An acidic protein surface poses a particular chemical problem: a binder has to accommodate carboxylates that are already well solvated by water, while also fitting the nonpolar groups between them. The target here was an acyl carrier protein from Gammaproteobacteria, and the binder was an antibody Fv.

Target sequence: MSQLRVSEDSITQFVLEKLAIRTAIPLKDLTEDTLFSDIGVDSLKAVLICGYLEDEYELEIDPSLMFKHQSAKQVAKALIELMQGDGK

Starting design: VH: EVKLVESGGGLVKPGGSLKLSCAASGFTLNKFRMSWVRQTPEKRLEWVVSIRSKGATDYLDSVKGRFTVSRDNARNILYLQMTSLRSEDTAMYFCARLLSYPLEGTNLGNVWGAGTSVTVSS VL: DVLMTQTPLSLPVSLGDQASISCRSSQTLLDRNEKNRLDWFLQKPGQSPKLLIYKASNRYSGVPDRFSGSGSGTDFTLKISRVEAEDLGVYYCFQSLAPPQTFGGGTKLEIK

In silico complex, binder last:
Amino acid sequence: MSQLRVSEDSITQFVLEKLAIRTAIPLKDLTEDTLFSDIGVDSLKAVLICGYLEDEYELEIDPSLMFKHQSAKQVAKALIELMQGDGK
Amino acid sequence: EVKLVESGGGLVKPGGSLKLSCAASGFTLNKFRMSWVRQTPEKRLEWVVSIRSKGATDYLDSVKGRFTVSRDNARNILYLQMTSLRSEDTAMYFCARLLSYPLEGTNLGNVWGAGTSVTVSS
Amino acid sequence: DVLMTQTPLSLPVSLGDQASISCRSSQTLLDRNEKNRLDWFLQKPGQSPKLLIYKASNRYSGVPDRFSGSGSGTDFTLKISRVEAEDLGVYYCFQSLAPPQTFGGGTKLEIK
Repeated sequence: MSQLRVSEDSITQFVLEKLAIRTAIPLKDLTEDTLFSDIGVDSLKAVLICGYLEDEYELEIDPSLMFKHQSAKQVAKALIELMQGDGK
Repeated sequence: EVKLVESGGGLVKPGGSLKLSCAASGFTLNKFRMSWVRQTPEKRLEWVVSIRSKGATDYLDSVKGRFTVSRDNARNILYLQMTSLRSEDTAMYFCARLLSYPLEGTNLGNVWGAGTSVTVSS
Repeated sequence: DVLMTQTPLSLPVSLGDQASISCRSSQTLLDRNEKNRLDWFLQKPGQSPKLLIYKASNRYSGVPDRFSGSGSGTDFTLKISRVEAEDLGVYYCFQSLAPPQTFGGGTKLEIK
């Protein structure tokens, strides 16, 4: 079996799954570009989703991540950049 | 290449002090949770302290008030200041980044130094 | 504190044998995502610990597929399908769910 790898796509899917749970919107009705503001992601839901991300990826994530970025795809890109941030 | 190099260990009497250093290369230290882990002469591994990217710290209860973790971000060095040393603190001290899995296309993940030895003896 | 109990303490084997190491925790290691915060390390003589398995069953980068991890909750197992000389050393389980983070007592894999 090949080694598991973290990718933008896998993080995007993870975020969509947690969004579906927390917004009660079926996963099939969410896309990587769905805006958080369009589906009722408030500050509580943002903090909860950050907690899931911290546990899954073993990172320290500021809740502001969910406010700086408007979609699951944007959050995933930001998280990848955080993981790669050895040059800043 | 990601690397951690500890230094500053030695022989010290009970009640004494030592300051350990851990030089990091290949990554920016303050972007990650960093930890000190020690290994006793009986080969037991014991997590000692972590410092988070934003500076918050967590200590093993038995070292609270005696040990202080800090860092010099400009030099990319992690420190462990140890005071009021006891014989039970005798161990090999490792500097570690305990991030569990690699990110695709990077050298991120689990990294340990080779350790520096601390002996607390009369 | 989460107690991590490893068995056996010593595991003598012949090269090519299968080896199995048990780790039990005093409380569940499942996190908010229902993933087990249980890792396995190997420490070879004269070296620092090296990560083998994370979150109970995922092989770390560069770890041969003869290593596998299984289990959930409080009971975990590391298996080596065909022991090679490079596998000898001390194996530790480690939980990162609850501070203080804790290691098992170790299992020494050695030639009989």

All structures and binding outcomes described here came from computational prediction, and none was measured. Binder residues are marked HC (heavy chain) or LC (light chain) and numbered sequentially along each chain, not by an antibody scheme. Unmarked residues belong to the target. Each variant was built on the baseline, the best design up to that point, and compared with it.

The first variant combined HC Tyr101Trp in CDR-H3 with LC Asp31Thr in CDR-L1, and its predicted effect was negative. The indole kept the tyrosine's contacts with Val6 and Tyr57, reached Met83, and moved a backbone hydrogen bond from Glu56 to Tyr57. The threonine removed a like charge near Asp55, but LC Arg32 lost its backbone hydrogen bond to that residue. Neither substitution could be blamed individually.

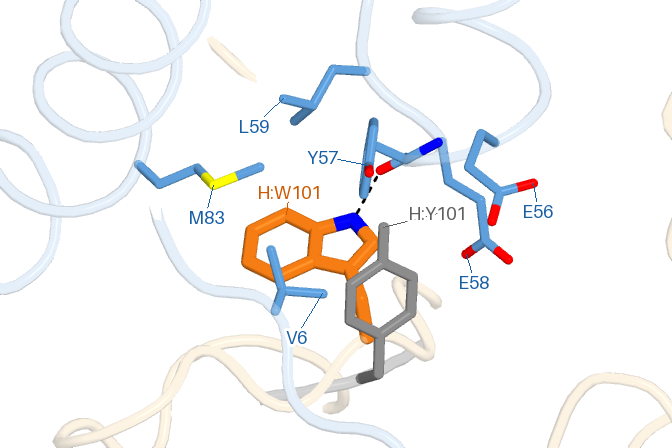
HC Tyr101Trp is shown near Val6, Tyr57 and Met83, with the old side chain gray, the new one orange and target residues blue. Here and below, any dashes link polar atoms that lie close in one sampled model; the text counts only contacts that most of the models share.

LC Asn33Leu, in CDR-L1, had a strongly negative predicted effect. The asparagine had rested against Phe14 and Tyr52 while hydrogen bonding to Lys18 and the Tyr52 backbone. With leucine, the complex could not be modelled reliably. A similarly sized hydrocarbon cannot make those bonds, which suggested that the polar amide mattered.

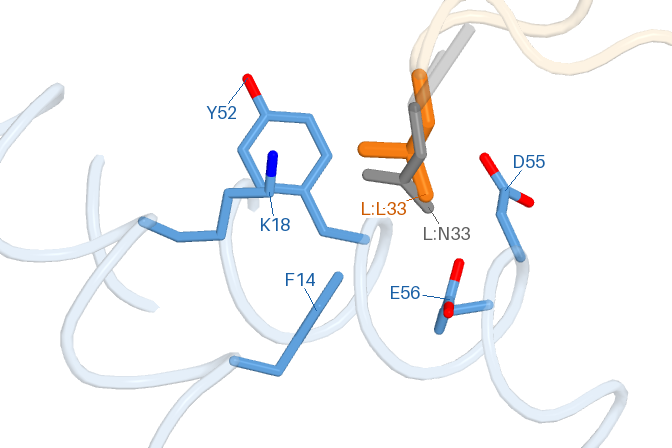
LC Asn33Leu is shown with Phe14, Lys18 and Tyr52.

For HC Phe27Pro in CDR-H1 together with LC Arg37Ala in CDR-L1, the predicted effect was neutral. HC position 27 had no lasting target contact in either form. The alanine gave up only marginal contacts with Asp55 and Glu58, and LC Arg32 gained a salt bridge to Glu54. The pair was not kept.

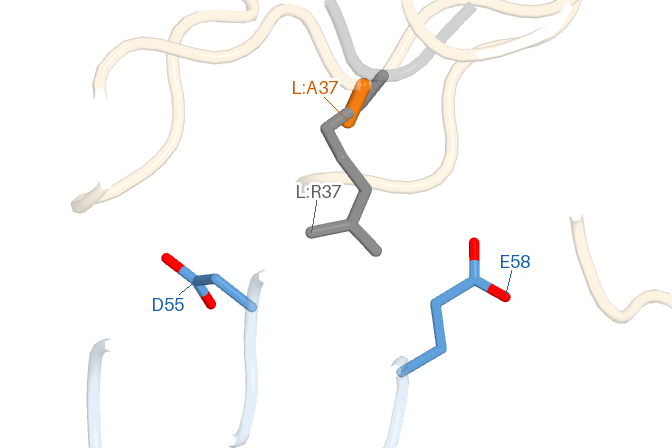
LC Arg37Ala is shown with Asp55 and Glu58.

Pairing LC Asp31Gly with LC Arg32Trp gave a strongly negative predicted effect. The arginine had lain along Gly51, Tyr52 and Asp55, hydrogen bonding to the Gly51 backbone and forming a salt bridge with Asp55. The variant had no dependable binding geometry. Losing that cation was a plausible cause, although the glycine might also have loosened the loop.

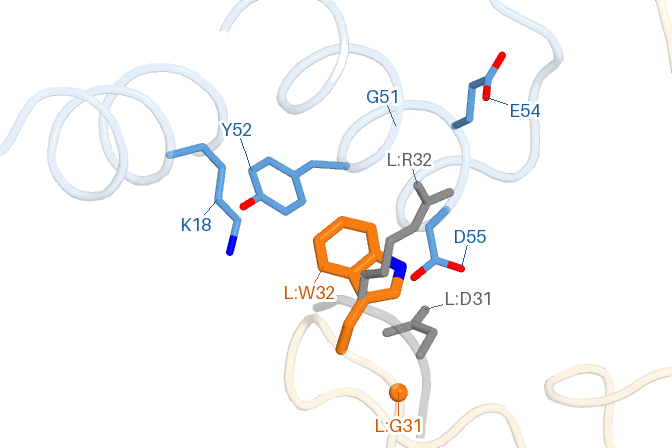
LC Arg32Trp and LC Asp31Gly are shown with Gly51, Tyr52 and Asp55.

The predicted effect of HC Gly26Glu, in CDR-H1, was negligible. The glycine had made no steady contact, and the glutamate only grazed Gly87 and Lys88 at the target's C-terminus, apparently too peripheral to matter. The baseline stood.

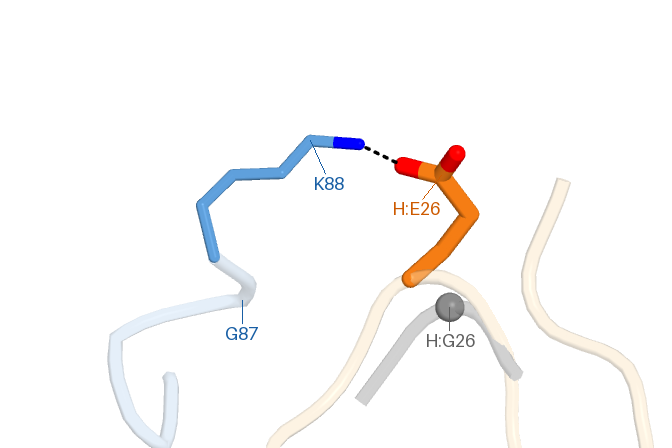
HC Gly26Glu is shown with Gly87 and Lys88.

HC Pro102Glu, in CDR-H3, had a positive predicted effect. Proline had only brushed Arg5 and Val6, whereas glutamate lay against Arg5 and formed a backbone-to-backbone hydrogen bond with Val6. Replacing proline frees a backbone NH, and an acid suits a neighboring arginine, so either feature could have helped. HC Tyr101 also gained contacts with Glu58 and Met83, while losing its bond to the Glu56 backbone. This variant became the baseline.

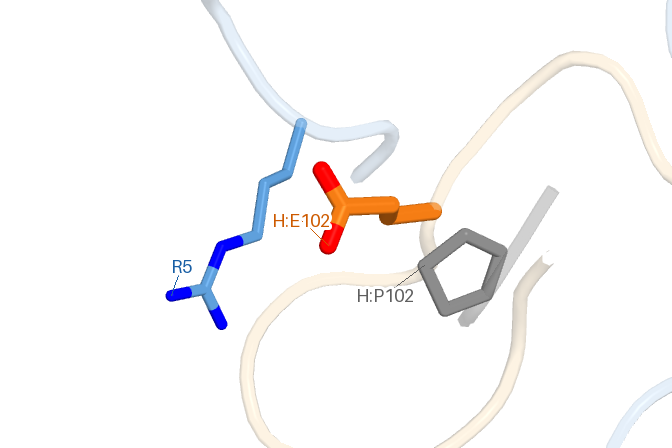
HC Pro102Glu is shown with Arg5.

Next came LC Asp31Asn with LC Lys35Arg, both in CDR-L1, and the predicted effect was positive. The aspartate, by then close to Glu56, gave way to a neutral amide that just reached Asp55. The arginine preserved the lysine's salt bridge to Glu56 and added close packing against it. Reduced repulsion and a broader cationic group both made sense beside these acids, but their contributions could not be separated. Both substitutions were carried forward.

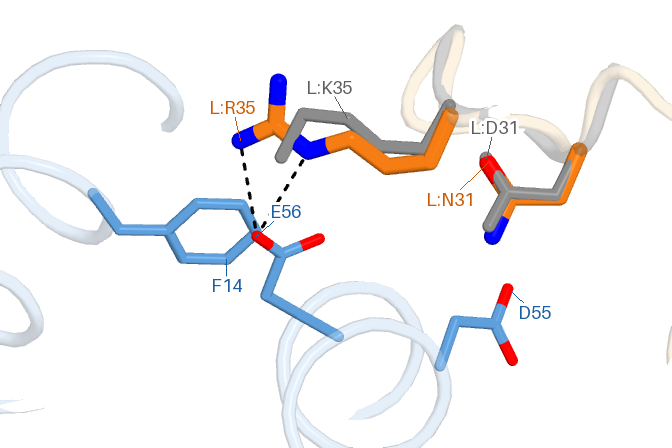
LC Lys35Arg and LC Asp31Asn are shown with Asp55 and Glu56.

With LC Asn31Gln, the predicted effect was strongly negative. The longer amide made fuller contact with Asp55, but LC Asn33 lost its hydrogen bond to Lys18, HC Ser53 its backbone bond to Glu60, and HC Phe32 its contact with Leu59. One extra methylene may have shifted the binder enough to disturb both chains.

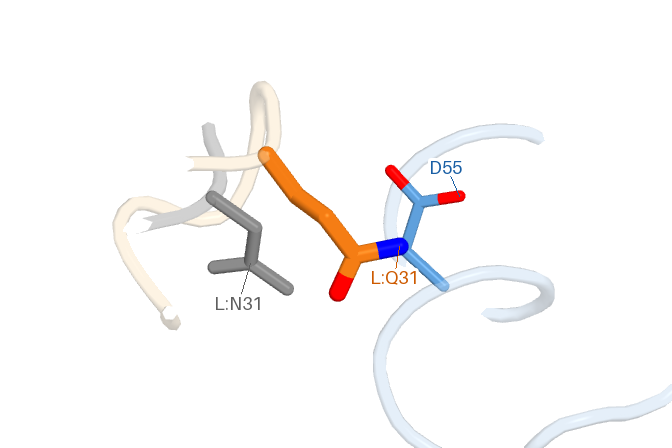
LC Asn31Gln is shown with Asp55.

HC Ser100Asn, in CDR-H3, produced a negative predicted effect. The serine's backbone had hydrogen bonded to Glu58, and the asparagine scarcely met that residue. The larger side chain probably kept the loop from approaching as closely.

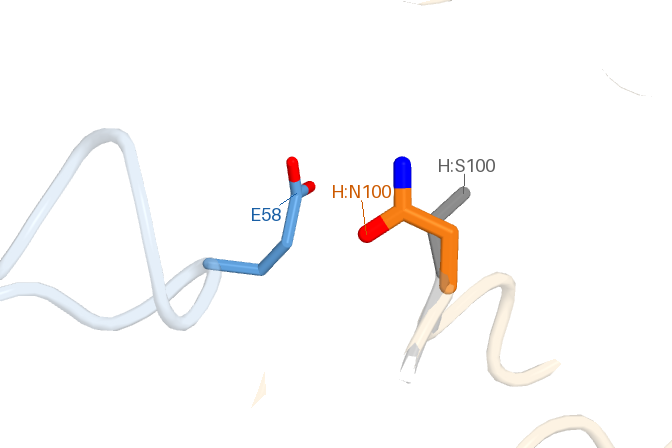
HC Ser100Asn is shown with Glu58.

For HC Leu108Val, also in CDR-H3, the predicted effect was positive. Both side chains touched Met83, and the differences lay elsewhere. LC Arg35 reached Leu4, while in CDR-L2, LC Asn58 hydrogen bonded to the Leu4 backbone and the LC Arg59 backbone to Gln3. In exchange, HC Glu102 lost its packing against Arg5 and its bond to Val6, and HC Leu103 left Met83. The shorter side chain may have let the target's N-terminus settle against the light chain. The valine joined the baseline.

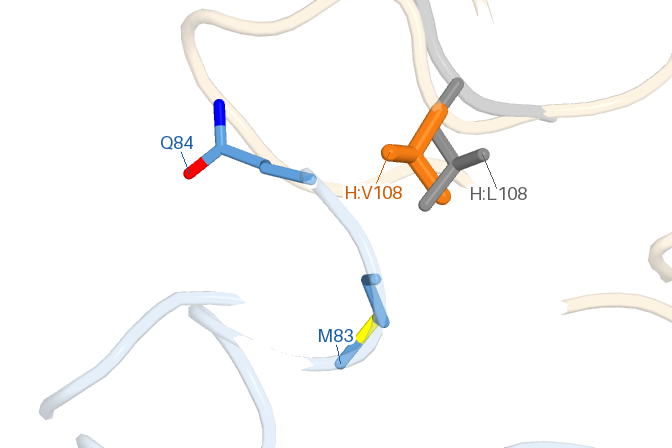
HC Leu108Val is shown with Met83 and Gln84.

The predicted effect of LC Arg35Tyr was strongly negative. Tyrosine still touched Glu56 and hydrogen bonded to it, but the salt bridge and the Leu4 contact disappeared, along with the CDR-L2 bonds to Gln3 and Leu4. HC Glu102 recovered its earlier contacts without making up the difference. A neutral ring seemed a poor replacement for a flexible cation.

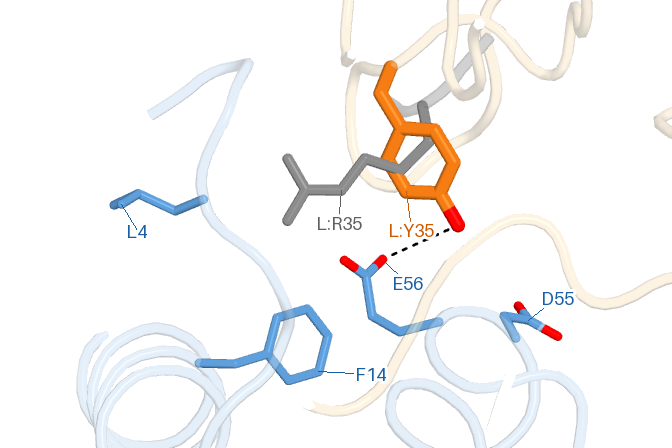
LC Arg35Tyr is shown with Leu4 and Glu56.

Shortening a CDR-H3 acid through HC Glu104Asp had a negative predicted effect. The aspartate retained the backbone-to-backbone hydrogen bond with Val6 and added contact with Arg5, while LC Asn33 lost its bond to Lys18. With other contacts also gained, the interface offered no clear explanation.

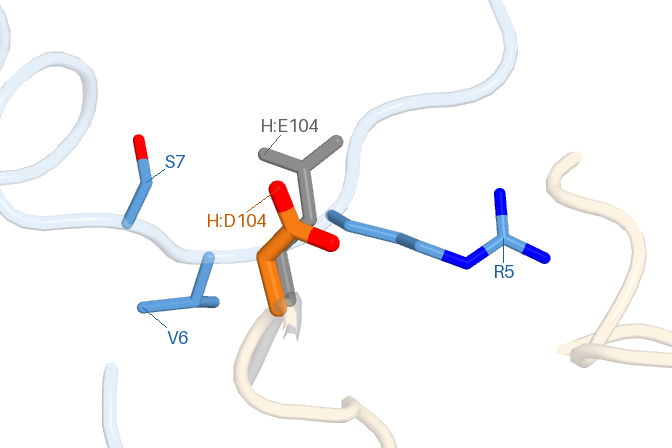
HC Glu104Asp is shown with Arg5 and Val6.

HC Leu103Lys, in the same loop, gave a strongly negative predicted effect. Leucine had nestled against Val6, Ser7 and Ile80. Lysine instead lay against Ile80 and Met83 and hydrogen bonded to the Ile80 backbone, while HC Thr106 lost Gln84 and HC Val108 lost Met83. This largely nonpolar patch probably suited a branched hydrocarbon better than a charge that is costly to desolvate.

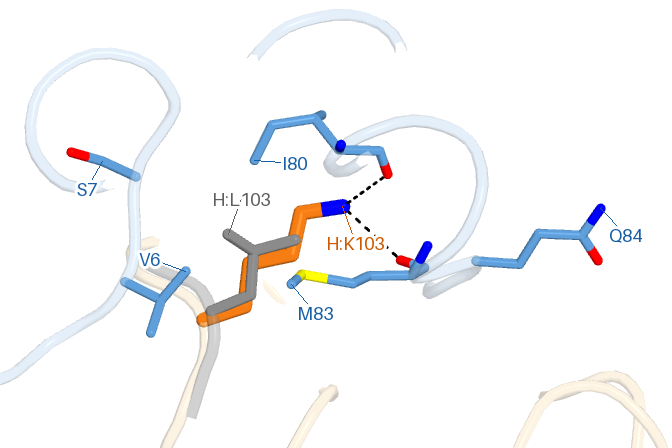
HC Leu103Lys is shown with Val6, Ser7, Ile80 and Met83.

For HC Ser100Arg, the predicted effect was strongly negative. The arginine kept the backbone hydrogen bond to Glu58 and added a salt bridge. However, HC Leu99 and HC Tyr101 both lost contact with Glu58, and HC Phe32 with Leu59. As with asparagine, bulk seemed to be the difficulty, even with a complementary charge.

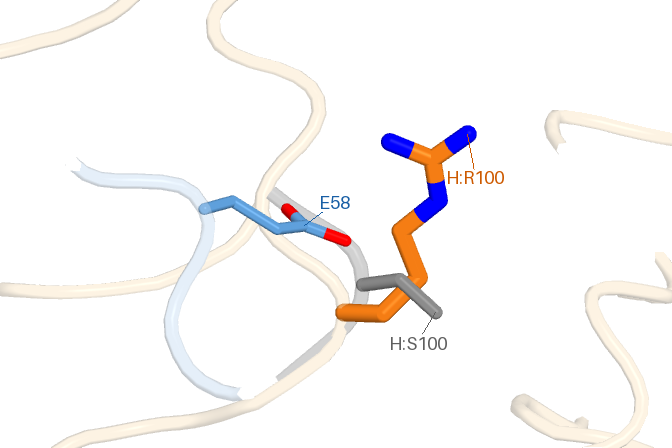
HC Ser100Arg is shown with Glu58.

Combining HC Lys54Thr in CDR-H2 with HC Leu98Arg in CDR-H3 yielded a negative predicted effect. The threonine stayed against Glu60 but lacked the lysine's backbone hydrogen bond, and the arginine, like the leucine, hardly reached Glu58. HC Arg33 gained a salt bridge to Glu60, while LC Arg35 and LC Asn58 lost interactions with Leu4. Either substitution could have been responsible.

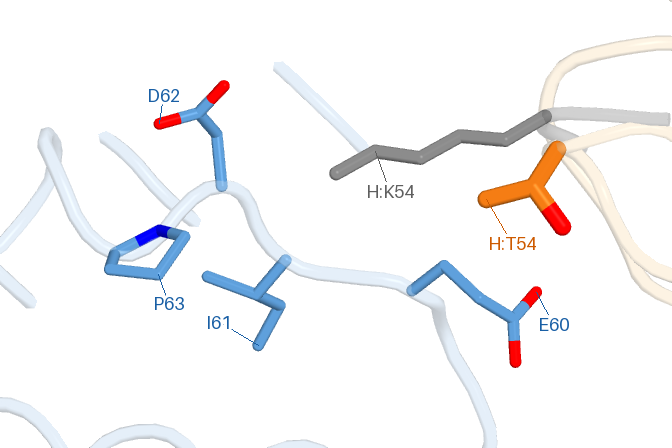
HC Lys54Thr is shown with Glu60 and Asp62.

HC Tyr101Trp, this time alone, had a negative predicted effect. The indole kept the contacts with Val6 and Tyr57 and the hydrogen bond to the Tyr57 backbone, but traded Glu58 for Met83. HC Val108 lost Met83, HC Thr106 lost Gln84, and LC Arg35 lost Leu4. The larger ring may have displaced its neighbors, a reading consistent with the first variant.

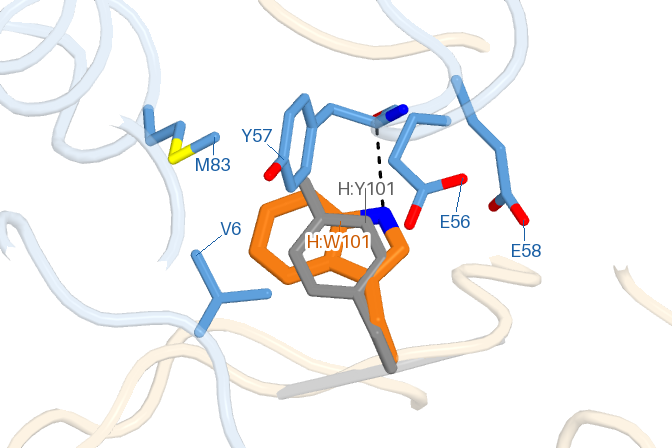
HC Tyr101Trp is shown with Val6, Tyr57, Glu58 and Met83.

The best design overall therefore carried HC Pro102Glu, HC Leu108Val, LC Asp31Asn and LC Lys35Arg. Its predicted binding was far better than that of the start, and its interface, including a salt bridge from HC Glu102 to Arg5, was modelled with confidence.

Final design: VH: EVKLVESGGGLVKPGGSLKLSCAASGFTLNKFRMSWVRQTPEKRLEWVVSIRSKGATDYLDSVKGRFTVSRDNARNILYLQMTSLRSEDTAMYFCARLLSYELEGTNVGNVWGAGTSVTVSS VL: DVLMTQTPLSLPVSLGDQASISCRSSQTLLNRNERNRLDWFLQKPGQSPKLLIYKASNRYSGVPDRFSGSGSGTDFTLKISRVEAEDLGVYYCFQSLAPPQTFGGGTKLEIK

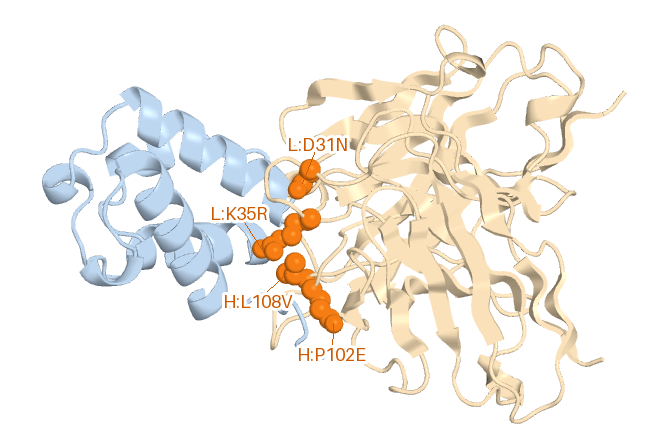
The whole final complex is shown with the target pale blue, the binder pale orange and the side chains that differ from the start as orange spheres.

Taken together, the predictions favored a CDR-L1 that met Asp55 and Glu56 with cations at LC Arg32 and LC Arg35, and with short neutral amides at LC Asn31 and LC Asn33, the latter reaching Lys18. In CDR-H3, they favored a small HC Ser100 beside Glu58, HC Tyr101 against Val6 and Tyr57, and glutamates at HC positions 102 and 104 along Arg5 and Val6. The nonpolar patch around Val6, Ile80 and Met83 was best served by the aliphatic HC Leu103 and the compact HC Val108, while CDR-H2 held Glu60 and CDR-L2 held the N-terminus.

The predictions argued against added bulk at HC positions 100 and 101 or LC position 31, a cation at HC position 103, a shorter acid at HC position 104, and greasy or aromatic replacements for the polar CDR-L1 contacts. A new hydrogen bond or salt bridge was generally not worth having when it came at the expense of the surrounding fit.